# Fitting a nanobody to a DUF5659 domain

A phenylalanine sits near one end of a strand in our target, a DUF5659 domain-containing protein from the Patescibacteria group. Neighbouring strands add leucine, isoleucine and tyrosine, and a nearby helix supplies an arginine. The binder is a 126-residue nanobody. All structures and binding effects here are computed, and none has been measured.

Target: MKNEIQAHEGFYGTSDLALAAVISLSSPILIVDKRNPRRAEFYFRQDADLDRLVDEYWKGQLKVEPQQYFNQLRIVKARLYGEE

Starting nanobody: QVQLVESGGGLVQAGGSLRLSCAASGRTSNIVGMGWFRQAPGKEREIVGAIDFSDKSPYYADSVRGRVTISRDYAQNTVYLQMNSLKPEDTAVYYCAAVEPRSSRGSPPPKPFIYWGQGTQVTVSS

Folding the sequences together gives this model.
């Protein structure tokens, strides 16, 4: 007999910095995998809102406020490189 | 295959402390991070905090920030959640989760494997 918790919530991972920045406007970065120094992967909690955002991103329909996006991209890069 | 076992839950009075443990066993070498989640009765499961194994900067949800600490004992393959200043609203089943990337050639890449523990009950009485 197995007594398992069915985990339907997952983590969503991406190495696309623009996408990671956009997701991180509304969802925190949970895990950064830096084992490949040329291709870090950012993990977020996957839910229906994230799925919708990612779909809009790939369709080229996602719109963001430019200063918020730029600032968030700086935060994502700082997490990646550990900048002072 | 990875198995996670939580322990350390129990009944504690408000203001008290507990330390939860999540022991990982199996093929753990590709785990890149772990998280703690909780689910109170009638509520959705929510993130409590997470730690990646690369930069050691843990994330904590706003509802617990300042009151919890996530740490890792690499030698024992265990991640801890130290909880202090516990409140009745912290009452929940606490779960640990581990993330294993999948190697992939696809676009979009496949979702990572997520491993979950069985959960441990934390009850905070007033």
């Amino acid at each position: 007999m197995k007594n398992e918790i069915q985990a339907h919530e997952g983590f969503y991972g991406t190495s696309d910095l623009a996408l990671a920045a956009v997701i991180s406007l509304s969802s925190p970065i949970l895990i950064v995998d830096k084992r490949n120094p040329r291709r870090a992967e950012f993990y977020f909690r996957q839910d229906a809102d994230l799925d919708r955002l990612v779909d809009e991103y790939w369709k080229g329909q996602l719109k963001v406020e430019p200063q918020q996006y730029f600032n968030q991209l700086r935060i994502v890069k700082a997490r990646l490189y550990g900048e002072e | 295959q990875v198995q996670l076992v939580e322990s350390g839950g129990g009944l504690v009075q408000a203001g008290g402390s507990l330390r939860l443990s999540c022991a990982a066993s199996g093929r753990t070498s590709n785990i890149v991070g772990m998280g703690w989640f909780r689910q109170a009765p009638g509520k959705e499961r929510e993130i409590v905090g997470a730690i990646d194994f690369s930069d050691k900067s843990p994330y904590y949800a706003d509802s617990v920030r300042g009151r919890v600490t996530i740490s890792r004992d690499y030698a024992q393959n265990t991640v801890y959640l130290q909880m202090n200043s516990l409140k009745p609203e912290d009452t929940a089943v606490y779960y640990c989760a581990a993330v294993e990337p999948r190697s992939s050639r696809g676009s979009p890449p496949p979702k990572p494997f997520i491993y979950w523990g069985q959960g441990t009950q934390v009850t905070v009485s007033s």

Numbering is sequential along each chain, with no antibody scheme. Each design modifies the current lead, the best so far. Mutated residues always belong to the binder, and the residues they touch to the target.

## 1. S57D+P109S

Ser57 in CDR2 grazes Arg79, while Pro109 in CDR3 has no steady contact. Is S57D+P109S favourable for binding?

Favourable, the prediction says, and this becomes the lead. Ser109 packs against and hydrogen-bonds to Tyr12 and Thr14, while Asp57 only grazes Arg79. The new hydroxyl plausibly helps, though neither mutation is tried alone.

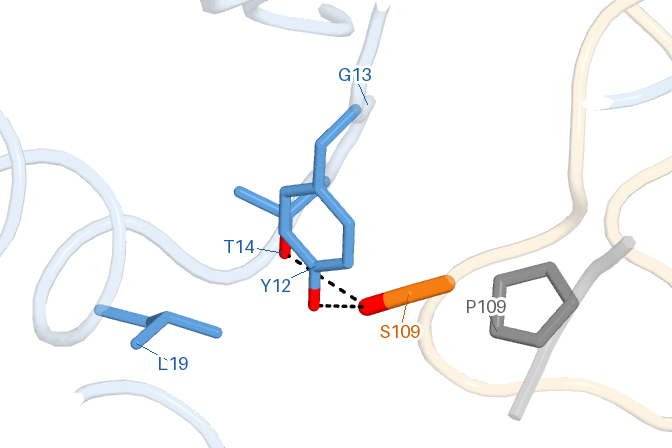
P109S beside target Tyr12 and Thr14, with the old side chain gray, the new one orange and target residues blue. In every panel, a dashed line is a polar contact in that particular model; the text counts only contacts that most of the models share.

## 2. P110G

Pro110 in CDR3 brushes Gly13 and Glu41. Does P110G compromise binding?

No, it is predicted to roughly match the lead, which stays. Unlike proline, glycine has a backbone NH, and Gly110 hydrogen-bonds to Gly13's backbone. Losses may offset this: the binder's Ser109 drops its bond to Tyr12, and its Pro108 leaves Trp58.

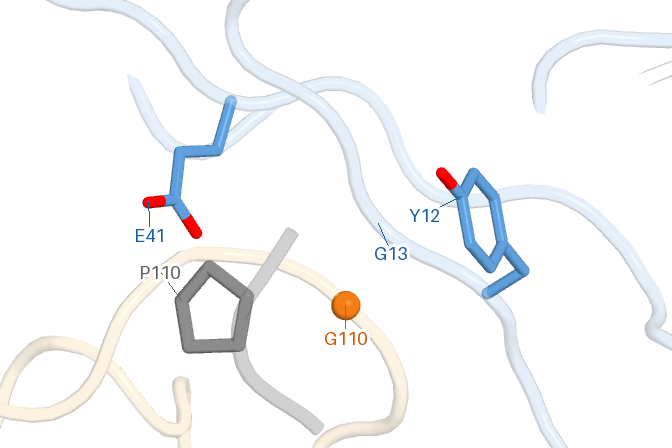
P110G with target Tyr12, Gly13 and Glu41.

## 3. V32W

Val32 in CDR1 rests against Asp33 and Arg35. Does V32W strengthen binding?

No, predicted binding weakens sharply, and no reliable pose emerges. Tryptophan is probably too bulky for this spot.

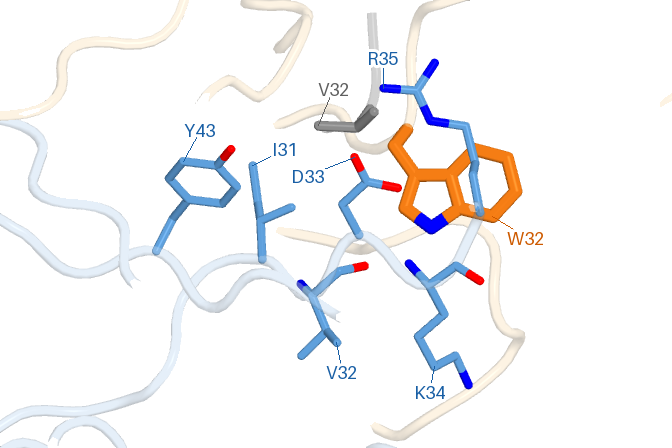
V32W with target Ile31, Asp33 and Arg35.

## 4. P112I

Pro112 in CDR3 lies against Tyr43. Does P112I make the binder less sticky?

Yes, less sticky in the model, with an uncertain pose. Isoleucine is also nonpolar, so proline's compact ring or its backbone constraint may be what matters.

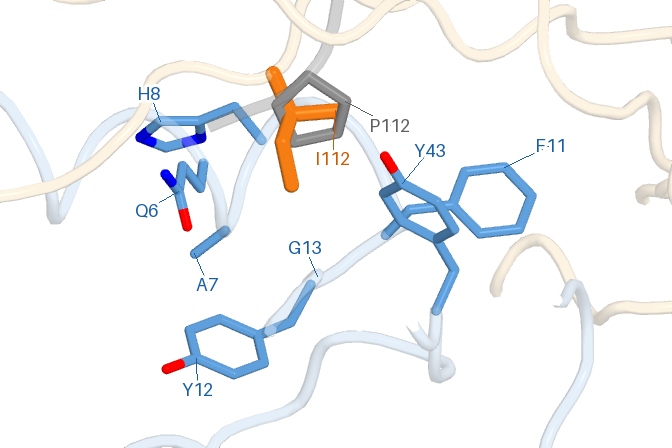
P112I with target Phe11 and Tyr43.

## 5. A50F+V99R+K111Q

Ala50 in CDR2 touches Leu30. In CDR3, Val99 nestles among Phe11, Ile31 and Tyr43, and Lys111 meets Ala7. Would A50F+V99R+K111Q bind better or worse?

Far worse, by prediction, with no dependable pose. Pushing arginine into a hydrophobic cluster is a likely cost, though phenylalanine's bulk could also contribute.

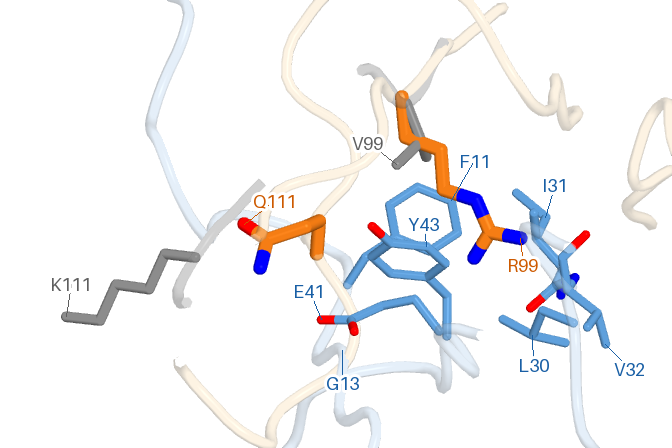
V99R and K111Q overlaid on the lead's pose, with target Phe11, Ile31 and Tyr43.

## 6. M34V+S54G+P110G

Met34 in CDR1 skims Ile31, Ser54 in CDR2 hydrogen-bonds to the target's Val32 backbone, and Pro110 brushes Gly13 and Glu41. What does M34V+S54G+P110G do to affinity?

It raises predicted affinity, and all three mutations carry forward. The contacts don't explain why: the new residues make only glancing contact, and the binder's Ser109 loses both hydrogen bonds. P110G alone was neutral, suggesting that the gain involves the other mutations.

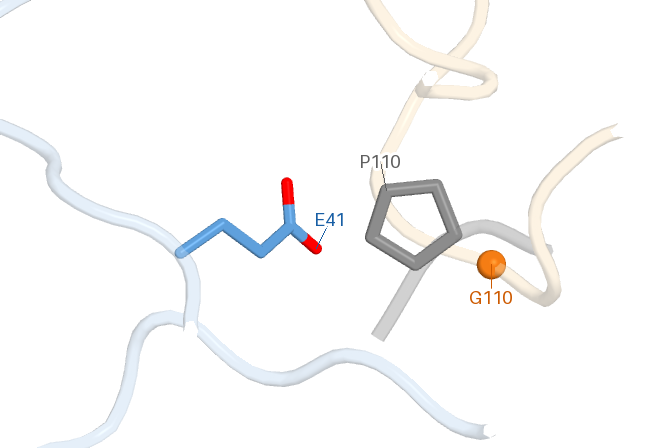
P110G with target Glu41.

## 7. I114T

Ile114 in CDR3 packs against Gly10 and Phe11. Is I114T favourable or unfavourable?

It is computed to be favourable and becomes the lead. Thr114 keeps the Phe11 contact as the pose shifts. The binder's Ala97 now reaches Phe11, and its Asp55 forms a salt bridge with Lys34. The smaller side chain may let the surfaces settle together.

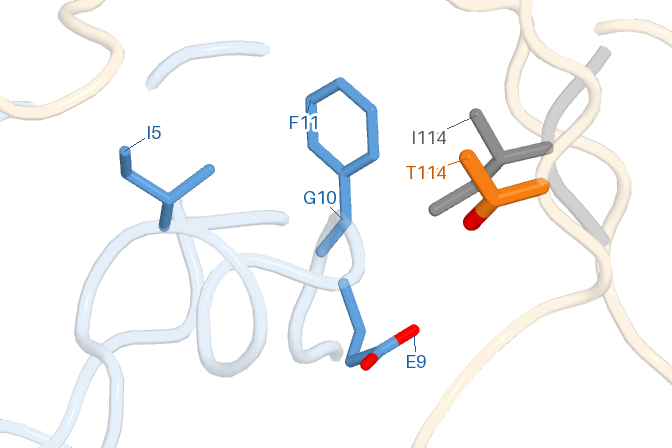
I114T with target Gly10 and Phe11.

## 8. G33V+K111Q

Gly33 in CDR1 just reaches Ile31, and Lys111 now rests on Gln46. Does G33V+K111Q compromise binding?

Yes, severely in the prediction, which finds no convincing pose. There may be no room for a side chain at binder position 33, but K111Q's share is unknown.

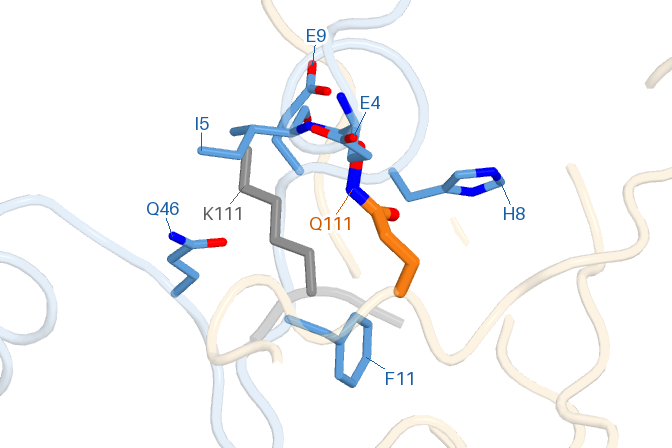
K111Q with target Phe11 and Gln46.

## 9. G110A+T114K

Gly110 now shares a backbone hydrogen bond with Gly13, and Thr114 touches Phe11. Does G110A+T114K bring stronger binding?

No, modelled binding is much weaker and the pose is unresolved. A methyl group could disturb the backbone pairing, or a long, charged lysine could sit poorly against Phe11.

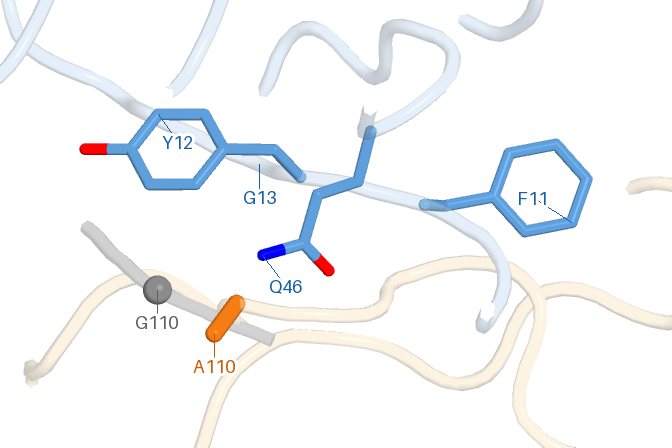
G110A overlaid on the lead's pose, with target Tyr12 and Gly13.

## 10. G33I+D52N+D55F

Gly33 grazes Ile31. In CDR2, Asp52 packs on Ile31, hydrogen-bonds to the target's Val32 backbone and forms a salt bridge with Arg79, while Asp55 pairs with Lys34. Is the binder less sticky with G33I+D52N+D55F?

Yes, far less by prediction, with no trustworthy pose. Removing two negative charges beside a basic patch probably hurts, as might crowding at binder position 33.

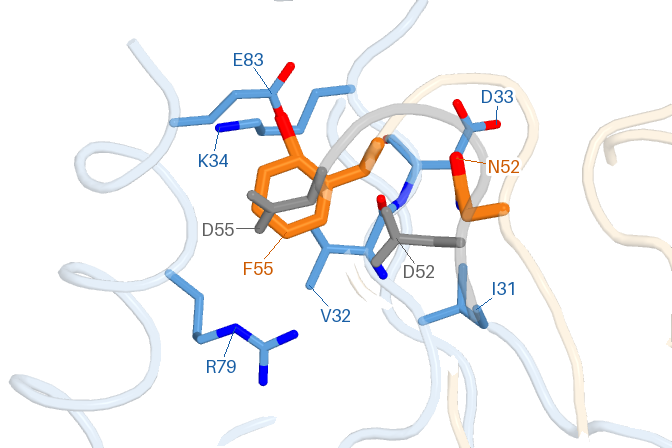
D52N and D55F with target Val32, Lys34 and Arg79.

## 11. V34L

Val34 makes only light contact with Ile31. Would V34L bind better or worse?

Neither: predicted binding is similar, so the lead keeps valine. Leucine touches Ile31 just as lightly, which may be why the extra carbon matters little.

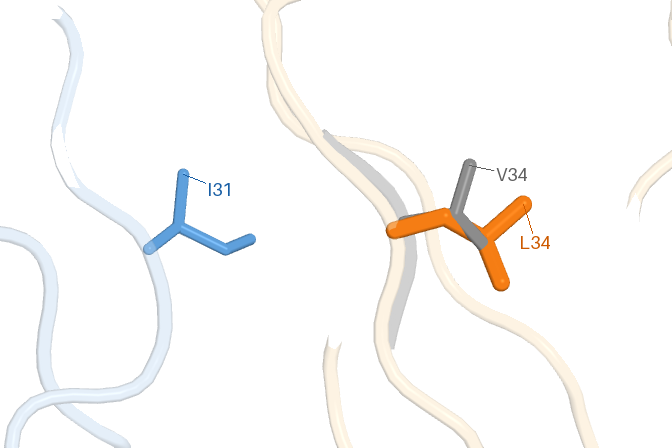
V34L with target Ile31.

## 12. G33H+Y59E+G110K

Gly33 skims Ile31, Tyr59 in CDR2 covers Pro28 and Leu30, and Gly110 bonds to Gly13. What does G33H+Y59E+G110K do to affinity?

It greatly reduces predicted affinity and leaves the pose in doubt. Glutamate is a poor chemical match for that nonpolar patch, and both glycines gain bulk, so any of the three could be responsible.

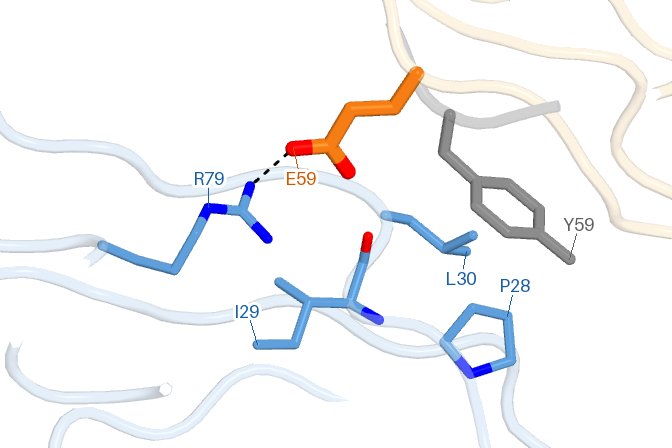
Y59E with target Pro28 and Leu30.

## 13. D55E+P108Y

Asp55 pairs with Lys34, and the backbone of Pro108 in CDR3 hydrogen-bonds to Thr14. Is D55E+P108Y favourable?

It is strongly unfavourable in the model, with no settled pose. Glutamate preserves the charge, so its extra length, or a loop reshaped by tyrosine, seems the likelier problem.

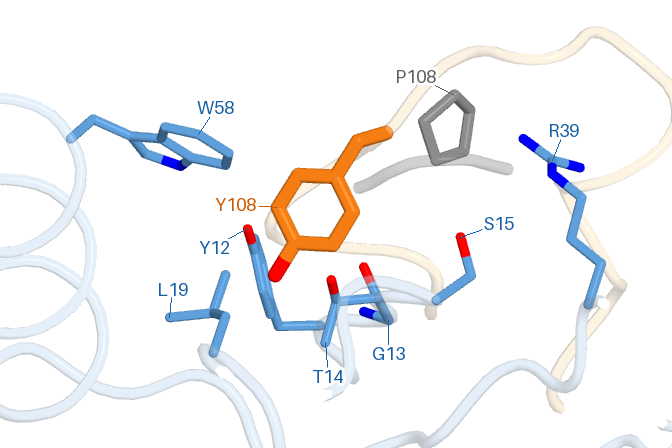
P108Y overlaid on the lead's pose, with target Thr14, Ser15 and Trp58.

## 14. D52W+S107I+G110N

Asp52 engages the target's Ile31, Val32 and Arg79. In CDR3, Ser107 brushes Ser15 and Glu41, and Gly110 bonds to Gly13. Does D52W+S107I+G110N compromise binding?

Yes, the predicted loss is large, and no clear pose forms. Tryptophan cannot replace aspartate's salt bridge, although the CDR3 mutations may hurt too.

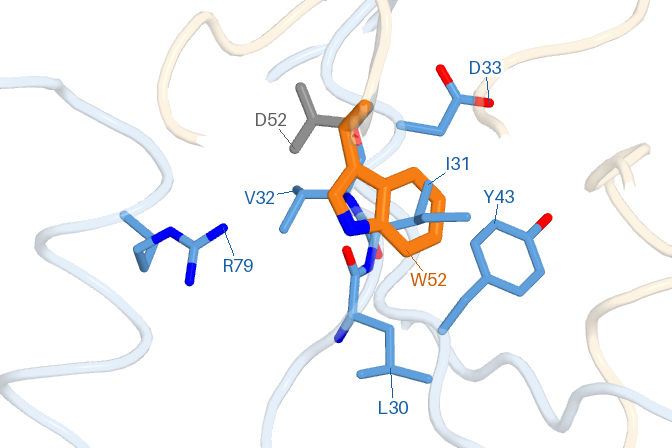
D52W overlaid on the lead's pose, with target Ile31, Val32 and Arg79.

## 15. P112M

Pro112 now sits against both Phe11 and Tyr43. Does P112M strengthen binding?

No, computed binding falls steeply, without a reliable pose. Flexible methionine fails as branched isoleucine did, suggesting that these aromatic rings suit proline's shape in particular.

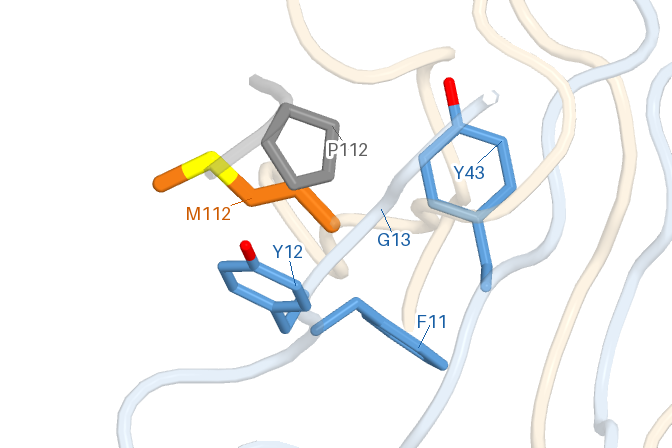
P112M overlaid on the lead's pose, with target Phe11 and Tyr43.

## 16. D52W+Y59V+P112W

Asp52 holds Arg79, Tyr59 covers Pro28 and Leu30, and Pro112 meets Phe11 and Tyr43. Does D52W+Y59V+P112W make the binder less sticky?

Yes, it is expected to be much less sticky, and its pose is uncertain. Three established contacts change together, though the earlier single mutations suggest that losing Pro112 could be damaging by itself.

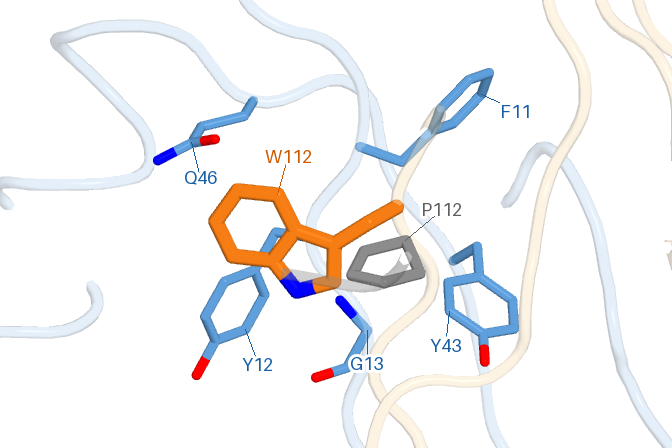
P112W overlaid on the lead's pose, with target Phe11 and Tyr43.

## 17. P58T+K111P+F113I

Lys111 rests on Gln46, while Pro58 in CDR2 and Phe113 in CDR3 make no lasting contact. Would P58T+K111P+F113I bind better or worse?

Better, the model predicts, and this becomes the lead. Pro111 only brushes Phe11, Tyr12 and Gln46, and the other two still lack steady contacts. Elsewhere, the binder's Val32, Phe37 and Ile47 gain packing on the target's Ile31, Gly10 and Arg45, respectively. The benefit may come indirectly, through loop shape.

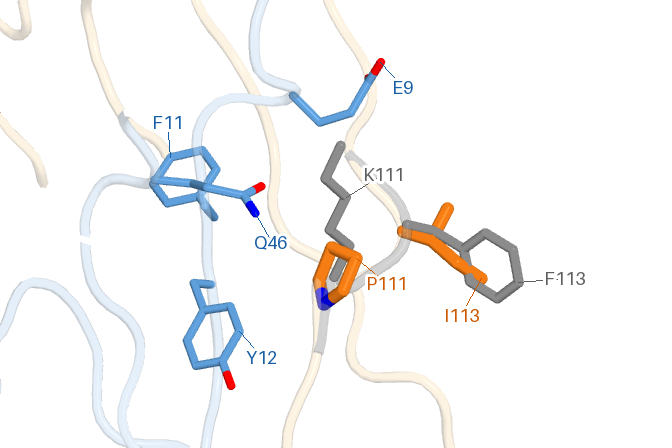
K111P and F113I with target Phe11, Tyr12 and Gln46.

## 18. D52I+G106W

Asp52 still bonds to the target's Val32 and Arg79, and Gly106 in CDR3 grazes Arg39. What does D52I+G106W do to affinity?

Predicted affinity drops sharply. Ile52 packs on the target's Ile31 and Val32 but makes neither the hydrogen bond nor the salt bridge. Trp106 finds no steady partner, and several contacts elsewhere disappear. Nonpolar packing seems a poor substitute for the carboxylate, though G106W may share the blame.

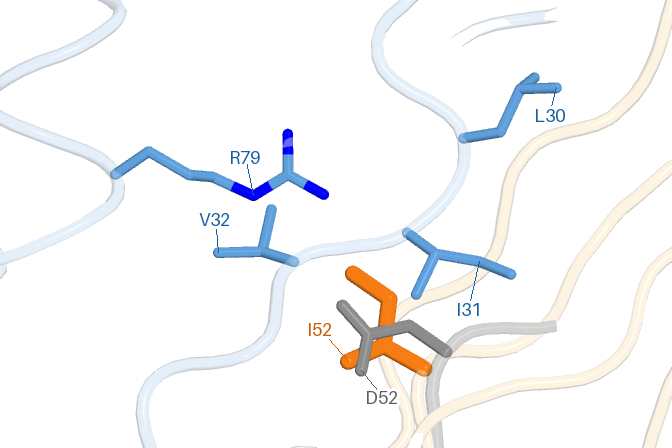
D52I with target Ile31, Val32 and Arg79.

## 19. D55L+Y59R+T114I

Asp55 now pairs with Arg79, Tyr59 covers Pro28 and Leu30, and Thr114 touches Phe11. Is D55L+Y59R+T114I favourable?

It is predicted to be very unfavourable. Leu55 trades the salt bridge for packing on the target's Val32, Lys34 and Arg79. Arg59 keeps Leu30 but brings a positive charge near Arg79, so electrostatics probably contribute. Ile114 still touches Phe11 but undoes design 7's gainful mutation, and the binder's Ser109 loses its hold on Tyr12 and Thr14.

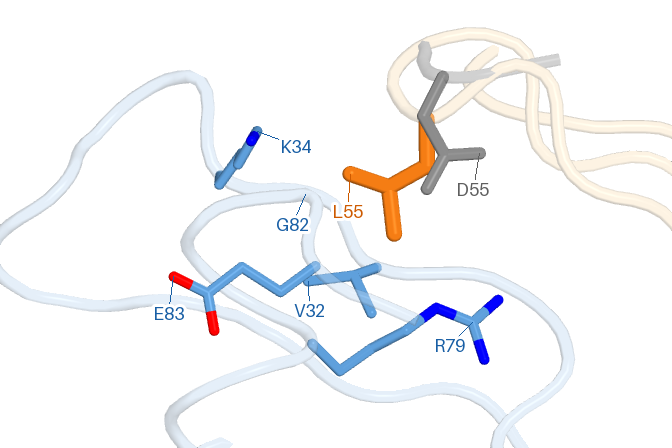
D55L with target Val32, Lys34 and Arg79.

## What this target wants

Design 17 is the best overall, with a confidently modelled interface and far better predicted binding than the start. It carries M34V+S54G+S57D+P58T+P109S+P110G+K111P+F113I+I114T.

Final nanobody: QVQLVESGGGLVQAGGSLRLSCAASGRTSNIVGVGWFRQAPGKEREIVGAIDFGDKDTYYADSVRGRVTISRDYAQNTVYLQMNSLKPEDTAVYYCAAVEPRSSRGSPSGPPITYWGQGTQVTVSS

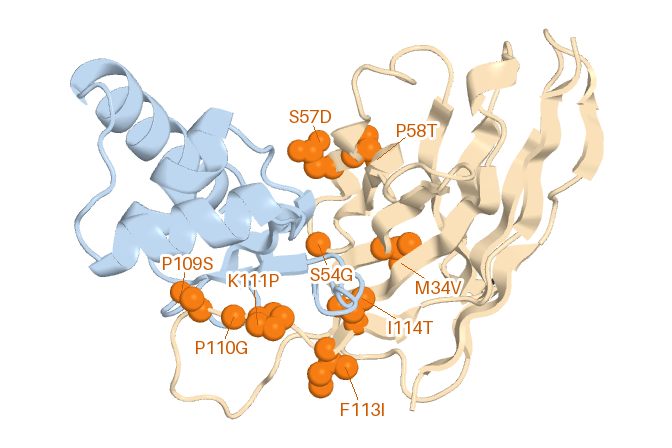
The final complex, with the target pale blue, the binder pale orange and side chains that differ from the start as orange spheres.

The predictions favor compact side chains around the target's Phe11 and Tyr43: the binder's Val99, Thr114 and especially Pro112. The binder's Val32 and Tyr59 add packing, on Ile31 and Asp33 and on Pro28 and Leu30, respectively.

They also favor negative charge facing the target's Arg79, which forms salt bridges with the binder's Asp52, Asp55 and Asp57. Along the target's Tyr12 to Ser15, small CDR3 residues fit well: Pro108 and Gly110 pair backbone to backbone, and Ser109 hydrogen-bonds to Thr14.

The predictions argue against replacing the binder's Pro112 or putting a large aromatic at its position 32. More tentatively, since these mutations came in groups, they discourage enlarging its Gly33 or Gly110, removing its CDR2 aspartates, and placing positive charge against the target's Phe11 or near its Arg79.